Mutating a nanobody against a bacterial nicotinamidase

A glutamate on a helix of the target, the nicotinamidase of Gracilibacillus boraciitolerans, is the landmark of this site: the starting nanobody wraps its CDR2 loop around it. Every structure and binding outcome here is computed, and none has been measured.

Target: MMKKTAVLVIDMINNFNFYEGDLLLHNTKEILSNVVKLKKYAKEHQFPIIYINDHYDTWDTNYKQIAQTCSSEKNEEVIAQGIPEKEDYFIMKPQMSGFFRTPLRSLLEHLEIEHLILTGIAGNICVLFTANDAHMRGYTIHVPPENCIASNTDRHNKEALKLMSEVFKADTEAI

Starting nanobody: QVQLVESGGGLVQPGRSLRLSCAASGYTFGLILMAWYRQAPGKQRELVASIFLFGTTEYADSVKGRFTISRDNGKNTVYLQMNSLKPEDTAVYYCNVQNDDYWGQGTQVTVSS

Modelled complex:
């Protein structure tokens, strides 16, 4: 029997205006088709999809102003994958972890979730620290590897996946 | 006063084409996302295609390769070119901006022999 599962989509609304942002943008574009497949998989299994995103100083309760603030010609394909559908959930986060000072834990308890599939960016930053907080709270974790998460470099991504697998006991097999 | 005015629907035979348009006015925010939805009788409204300000598009699987969404940013107008129409494309088509809860009257597309 499959555990009650949710998919977390992390920081796909991103302006990439930071040191090495163009590297992350390139690598994020390379995973977009797999992010799309994962969201379809979630819908087919009726897994809730929860988008978790930095606020970019908007402090808005929904994605619209964040998306408007972040959008440009270079990143529009990525941002499109961070837009929740009507039935999806959206949570703003103030720091790296999706759990830190957010209602994520309360939402997951309300939905009776036991297992989390993580996708998004950056694999070695927000995804990693969200995985750590999930592990510490008793969730089991699946972090698809290069198929569904991206980091500034392939090396950083692989290092993050290794830590999540070995330390957080995350399943890192492709879906 | 926000307005969404859909047009271009009609009755056509299978295999033919239609071009829908929708003019958006009265919005006080930027229109970074515009979309077409459709609703057949007894079914839920479903996304058909969407287009972002700089041209990024998404399509429902059922229309990929047959439909093309485009926009004219100077006119705040979104278009849907529908080729190779099938009876299952029969629906009222609605445009939408920014996933807002406002909807116009839509335009009826009927594909029938």
């Amino acid at each position: 029997m499959m555990k009650k599962t949710a998919v977390l989509v992390i920081d796909m609304i991103n302006n990439f205006n930071f040191y090495e942002g163009d590297l992350l943008l390139h690598n994020t574009k390379e995973i977009l088709s797999n992010v799309v497949k994962l969201k379809k998989y979630a819908k087919e299994h009726q897994f809730p999809i929860i988008y978790i995103n930095d606020h970019y100083d908007t402090w808005d309760t929904n994605y619209k102003q964040i998306a408007q603030t972040c959008s440009s010609e270079k990143n529009e394909e990525v941002i499109a994958q961070g837009i929740p559908e009507k039935e999806d959930y959206f949570i703003m986060k103030p720091q790296m972890s999706g759990f830190f000072r957010t209602p994520l834990r309360s939402l997951l308890e309300h939905l009776e979730i036991e297992h989390l599939i993580l996708t998004g960016i950056a694999g070695n930053i927000c995804v990693l620290f969200t995985a750590n907080d999930a592990h510490m709270r008793g969730y089991t974790i699946h972090v698809p590897p290069e198929n569904c998460i991206a980091s500034n470099t392939d090396r950083h991504n692989k290092e993050a996946l290794k830590l999540m697998s070995e330390v957080f006991k995350a399943d890192t097999e492709a879906i | 006063q926000v307005q969404l005015v859909e047009s271009g629907g009609g009755l056509v035979q299978p295999g033919r084409s239609l071009r829908l348009s929708c003019a958006a006015s009265g919005y006080t925010f930027g229109l970074i996302l515009m979309a077409w939805y459709r609703q057949a009788p007894g079914k839920q409204r479903e996304l058909v295609a969407s287009i972002f300000l700089f041209g990024t598009t998404e399509y429902a699987d059922s229309v990929k390769g047959r439909f093309t969404i485009s926009r004219d940013n100077g006119k705040n107008t979104v278009y849907l070119q529908m080729n190779s129409l099938k009876p299952e494309d029969t629906a009222v088509y609605y445009c939408n901006v920014q996933n807002d809860d406002y909807w116009g009257q839509g335009t009826q597309v009927t594909v029938s022999s």

Numbering runs sequentially along each chain, without an antibody scheme. The glutamate is the target's Glu76. The site also includes the target's helical Tyr63, Lys64, Ala67, Gln68, Glu77, Ala80 and loop residues Ser71, Ser72, Glu73, Ile83. Mutations are always in the nanobody, and each mutant is built on and compared with the template, the best design so far.

1. G55P replaces a CDR2 glycine whose backbone hydrogen-bonds to the target's Glu76. The mutant ranks lower, with no reliable pose. Proline lacks an amide hydrogen and restricts the backbone, so it probably spoils that bond or the turn.

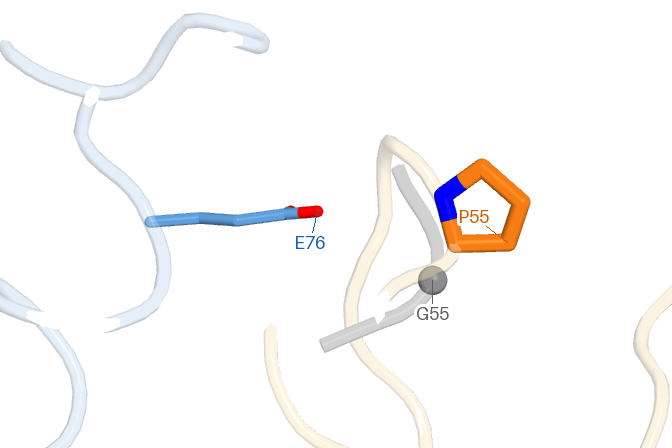
G55P beside the target's Glu76, with old side chains gray, new ones orange and target residues blue in all close-ups. These views use one predicted model apiece and draw its polar contacts as dashes; the description keeps to bonds found in a majority of the models.

2. T56D and D100P come together. In CDR2, Thr56 hydrogen-bonds to the target's Glu76 and lies against Glu76 and Glu77; in CDR3, Asp100 grazes its Lys64. The pair is predicted to diminish binding, and the placement is uncertain. A carboxylate among glutamates may be repelled, but the proline could also be responsible.

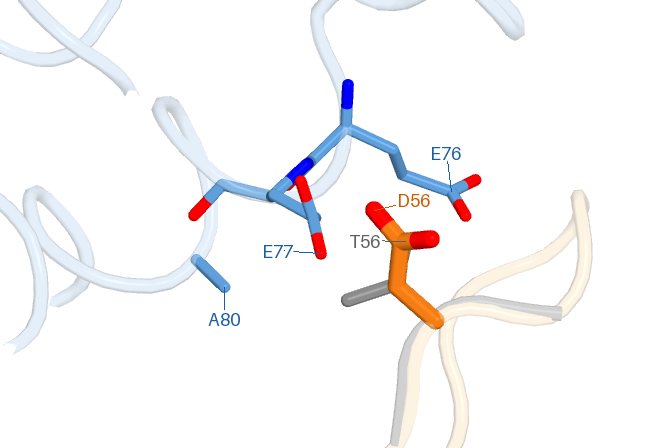
T56D overlaid on the template's pose, near the target's Glu76, Glu77 and Ala80.

3. G30I and F54R alter CDR1's Gly30, which brushes the target's Gln68, and CDR2's Phe54, which covers its Ser72, Glu73 and Glu76 and makes a backbone hydrogen bond to Glu76. This is a poorer predicted binder, without a dependable pose. Arginine's charge may not compensate for the lost ring, though Ile30 confounds the comparison.

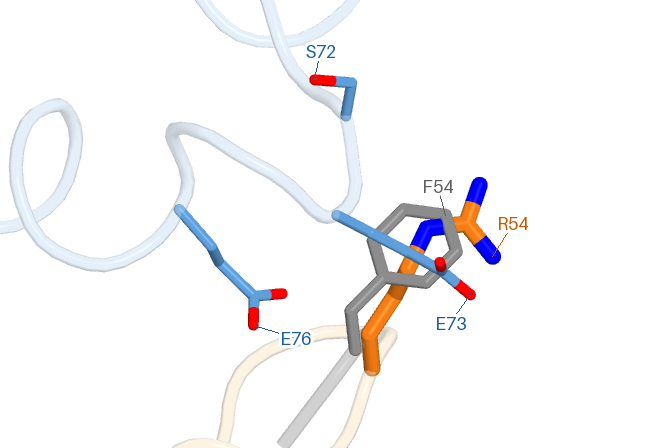
F54R with the target's Ser72, Glu73 and Glu76.

4. I32L and F54S change Ile32, a CDR1 residue resting on the target's Ala67 and Gln68, and the same Phe54 ring. The mutant ranks lower and cannot be placed confidently. Serine would leave much of the ring's footprint bare, though the mutations are not separated here.

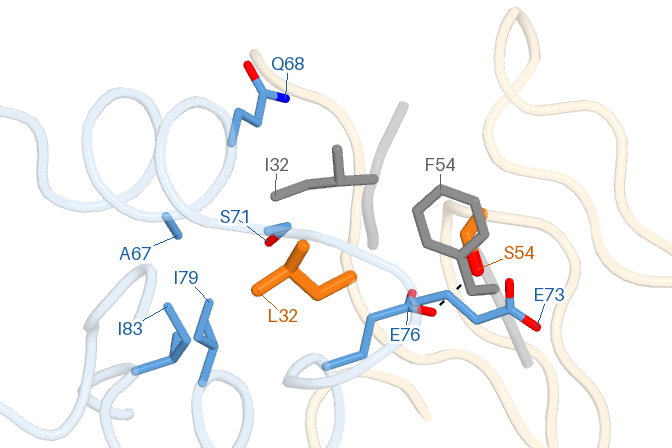
I32L and F54S amid target residues including Ala67, Gln68, Glu73 and Glu76.

5. F29K swaps a CDR1 phenylalanine that only skims the target's Gln68. It is predicted to boost binding and becomes the template. Lys29 touches Gln68 just as lightly, so the contacts do not explain the gain.

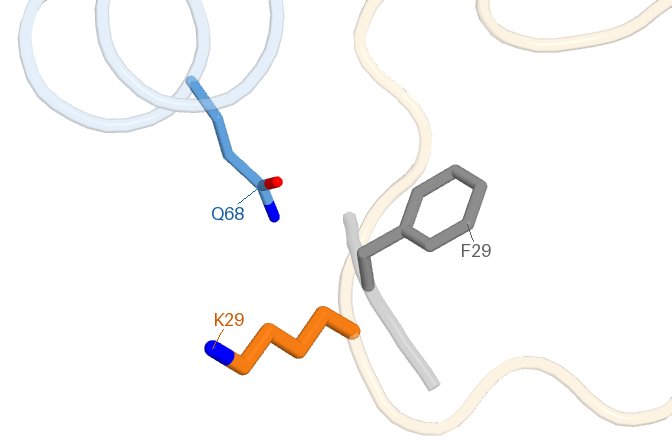
F29K near the target's Gln68, with the old binder overlaid on the new pose.

6. F52W and G55H enlarge two CDR2 residues: Phe52, nestled against the target's Glu76, Ala80 and Ile83, and Gly55, bonded to Glu76. The mutant ranks lower, with no trustworthy pose. Tryptophan may be too bulky, but histidine's share is unknown.

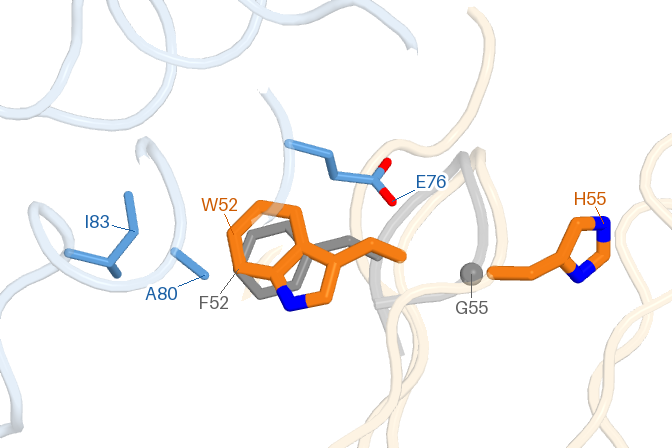
F52W and G55H with the target's Glu76, Ala80 and Ile83.

7. F52N alone replaces the ring lying on the target's Glu76, Ala80 and Ile83. Predicted binding diminishes sharply, and no convincing pose emerges. A small polar amide probably cannot cover this largely nonpolar patch.

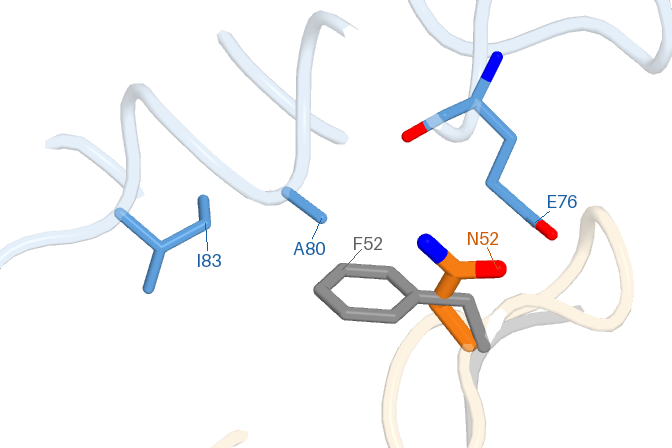
F52N overlaid on the template's pose, by the target's Glu76, Ala80 and Ile83.

8. F54I puts a branched side chain where phenylalanine spans the target's Ser72, Glu73 and Glu76. The result is a far poorer predicted binder with an unreliable pose. Hydrophobicity alone seems insufficient; a flat ring probably fits this surface better.

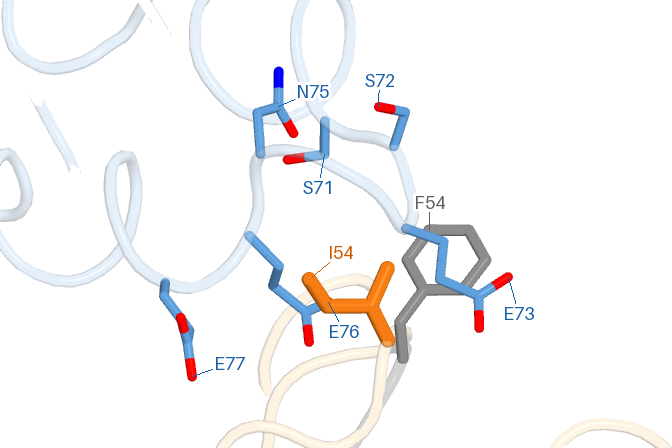
F54I overlaid on the template's pose, near target residues including Ser72, Glu73 and Glu76.

9. F52Y adds a hydroxyl to the ring touching the target's Glu76, Ala80 and Ile83. The ranking is about the same, so the template stays. Tyr52 keeps Glu76 and Ala80 but loses Ile83, suggesting that a ring of this size matters more than that contact.

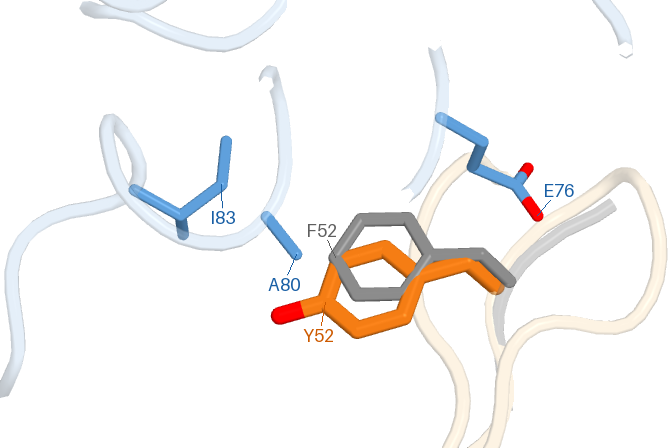
F52Y with the target's Glu76, Ala80 and Ile83.

10. G55R gives a long, positive side chain to the glycine bonded to the target's Glu76. Predicted binding is essentially unchanged, and Gly55 stays. Arg55 keeps the backbone bond but forms no salt bridge, so its side chain seems to add little.

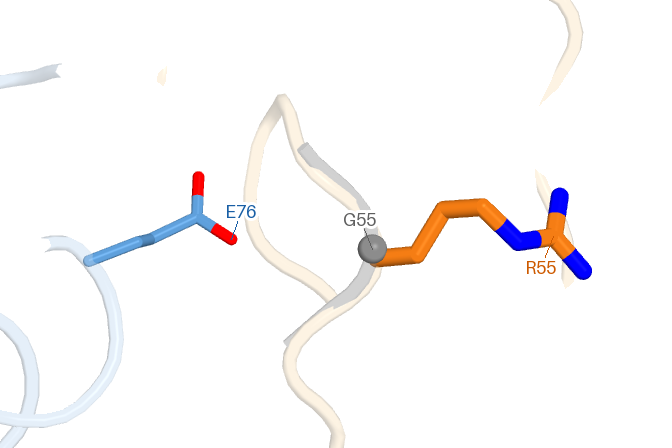
G55R beside the target's Glu76.

11. G30N and F54R replace Gly30, whose backbone now hydrogen-bonds to the target's Gln68, and Phe54, on its Ser72, Glu73 and Glu76. The mutant ranks far lower and has no credible pose. Suspicion falls on arginine, shared with mutant 3, although it is never tested alone.

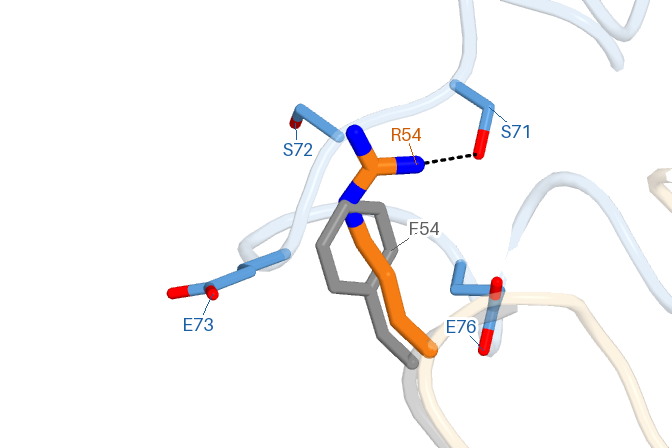
F54R with the target's Ser71, Ser72, Glu73 and Glu76.

12. G55E brings a negative charge to the glycine bonded to the target's Glu76. It ranks about level with the template, which is retained. The backbone bond survives with either charge, implying that the main chain does the work here.

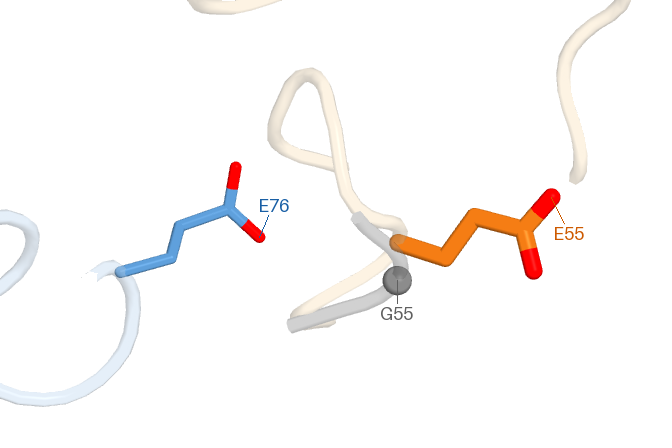
G55E beside the target's Glu76.

13. G30N and F54Y again change Gly30, bonded to the target's Gln68, and Phe54, on its Ser72, Glu73 and Glu76. This better predicted binder becomes the template. Asn30 merely brushes Gln68, while Tyr54 preserves all the ring's contacts. Mutant 11 differs only at position 54, so tyrosine is favored over arginine there, but neither mutation alone can be credited with beating the template.

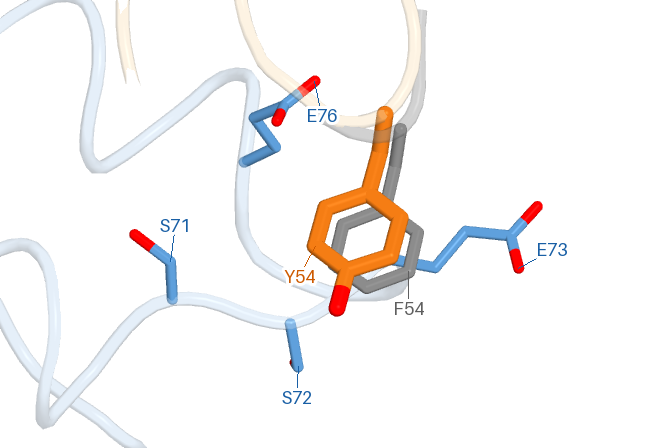
F54Y with the target's Ser71, Ser72, Glu73 and Glu76.

14. I32L, alone this time, reshapes a side chain that now leans only on the target's Gln68. The mutant ranks higher and is carried forward. Leu32 reaches both Ala67 and Gln68, perhaps because its more distant branch fits the helix better. This points to Ser54 as the trouble in mutant 4, although the template has since changed.

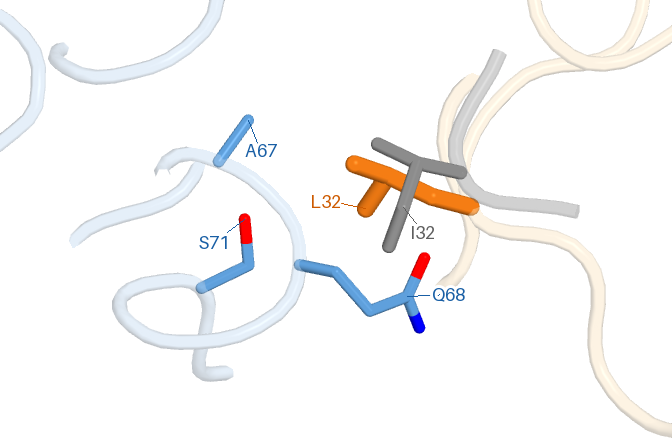
I32L with the target's Ala67, Gln68 and Ser71.

15. T56A and D100R remove Thr56, which hydrogen-bonds to the target's Glu76 and touches Glu77, and Asp100, now salt-bridged to its Lys64. Predicted binding diminishes greatly, and the pose is uncertain. Alanine lacks the hydroxyl, and arginine sets a positive charge beside a lysine; either could account for the loss.

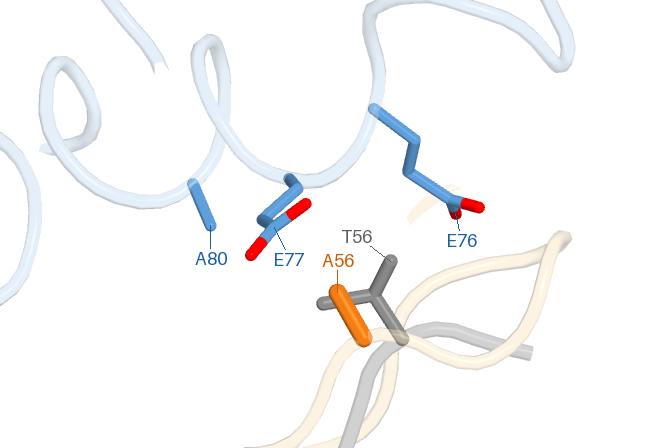
T56A with the target's Glu76, Glu77 and Ala80.

16. L53Y and N99F change CDR2's Leu53, which has a backbone hydrogen bond to the target's Glu76, and CDR3's Asn99, hydrogen-bonded to its Tyr63 and Lys64. Together they are predicted to boost binding, giving a new template. Tyr53 keeps the backbone bond, and Phe99 settles against Tyr63, Lys64 and Ile83. The binder's Asp101 gains a salt bridge to Lys64, while its Phe52 leaves Ile83 and its Gln98 loses a backbone bond to Lys64. The new nonpolar packing plausibly helps, but neither mutation is isolated.

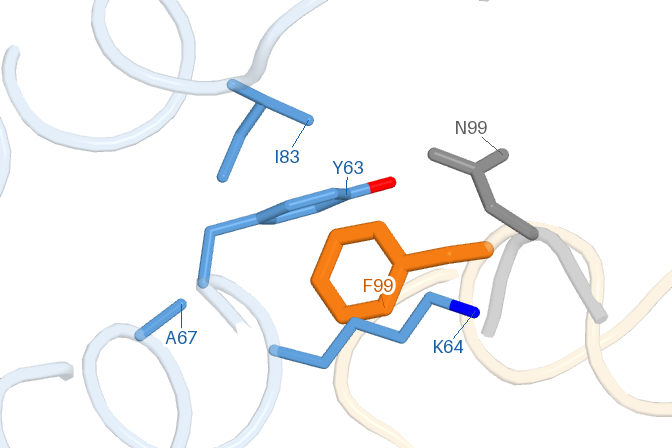
N99F with the target's Tyr63, Lys64, Ala67 and Ile83.

17. L32M and F99Y alter Leu32, now against the target's Ala67 and Ser71, and Phe99, against its Tyr63, Lys64 and Ile83. The mutant ranks far lower. Met32 only grazes Gln68, Ser71 and Glu76, and the binder's Asn30 loses a backbone bond to Gln68 that it had regained. Tyr99 keeps the ring's contacts, adding Ala67 and a backbone bond to Lys64. Looser CDR1 packing may be the cause, though a cost from tyrosine's hydroxyl cannot be excluded.

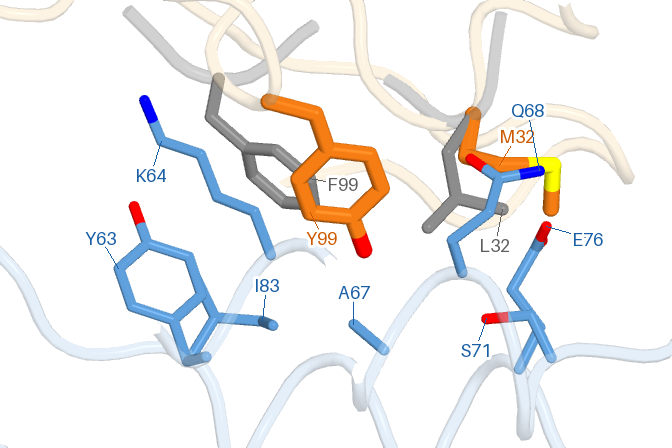
F99Y and L32M amid target residues including Tyr63, Lys64, Ala67, Gln68 and Ile83.

The best design is mutant 16, carrying F29K, G30N, I32L, L53Y, F54Y and N99F. It ranks far above the start, and its interface is predicted with moderate confidence.

Final nanobody: QVQLVESGGGLVQPGRSLRLSCAASGYTKNLLLMAWYRQAPGKQRELVASIFYYGTTEYADSVKGRFTISRDNGKNTVYLQMNSLKPEDTAVYYCNVQFDDYWGQGTQVTVSS

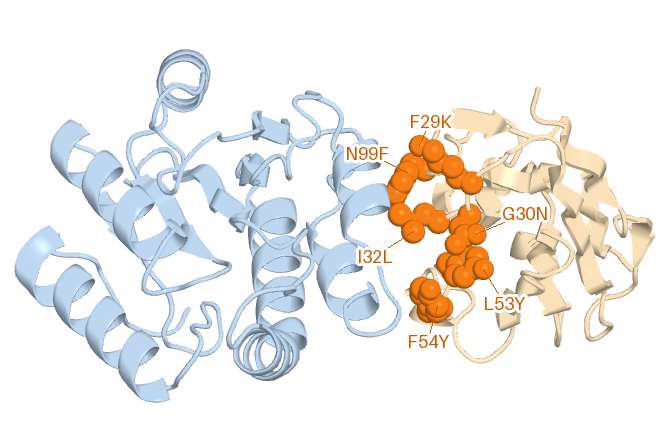
The final complex, with the target pale blue, the binder pale orange and side chains that differ from the start as orange spheres.

The predictions favor a binder that holds the target's Glu76 with backbone hydrogen bonds from positions 53 to 56 and with the hydroxyl of Thr56. They favor flanking aromatic rings: phenylalanine or tyrosine at 52, over the target's Ala80, and at 54, across its Ser72 and Glu73. Position 55 accepts glycine or either charge. Along the target's other helix, the preferred design places Leu32 against Ala67, Phe99 against Tyr63 and Lys64, and Asp100 and Asp101 in salt bridges with Lys64. Lysine is favored over phenylalanine at 29, for no evident reason.

The predictions argue against proline at 55, asparagine at 52 and nonaromatic residues at 54. Evidence from paired mutations alone also counsels caution about replacing Thr56 and Asp100, combining Trp52 with His55, or combining Met32 with Tyr99.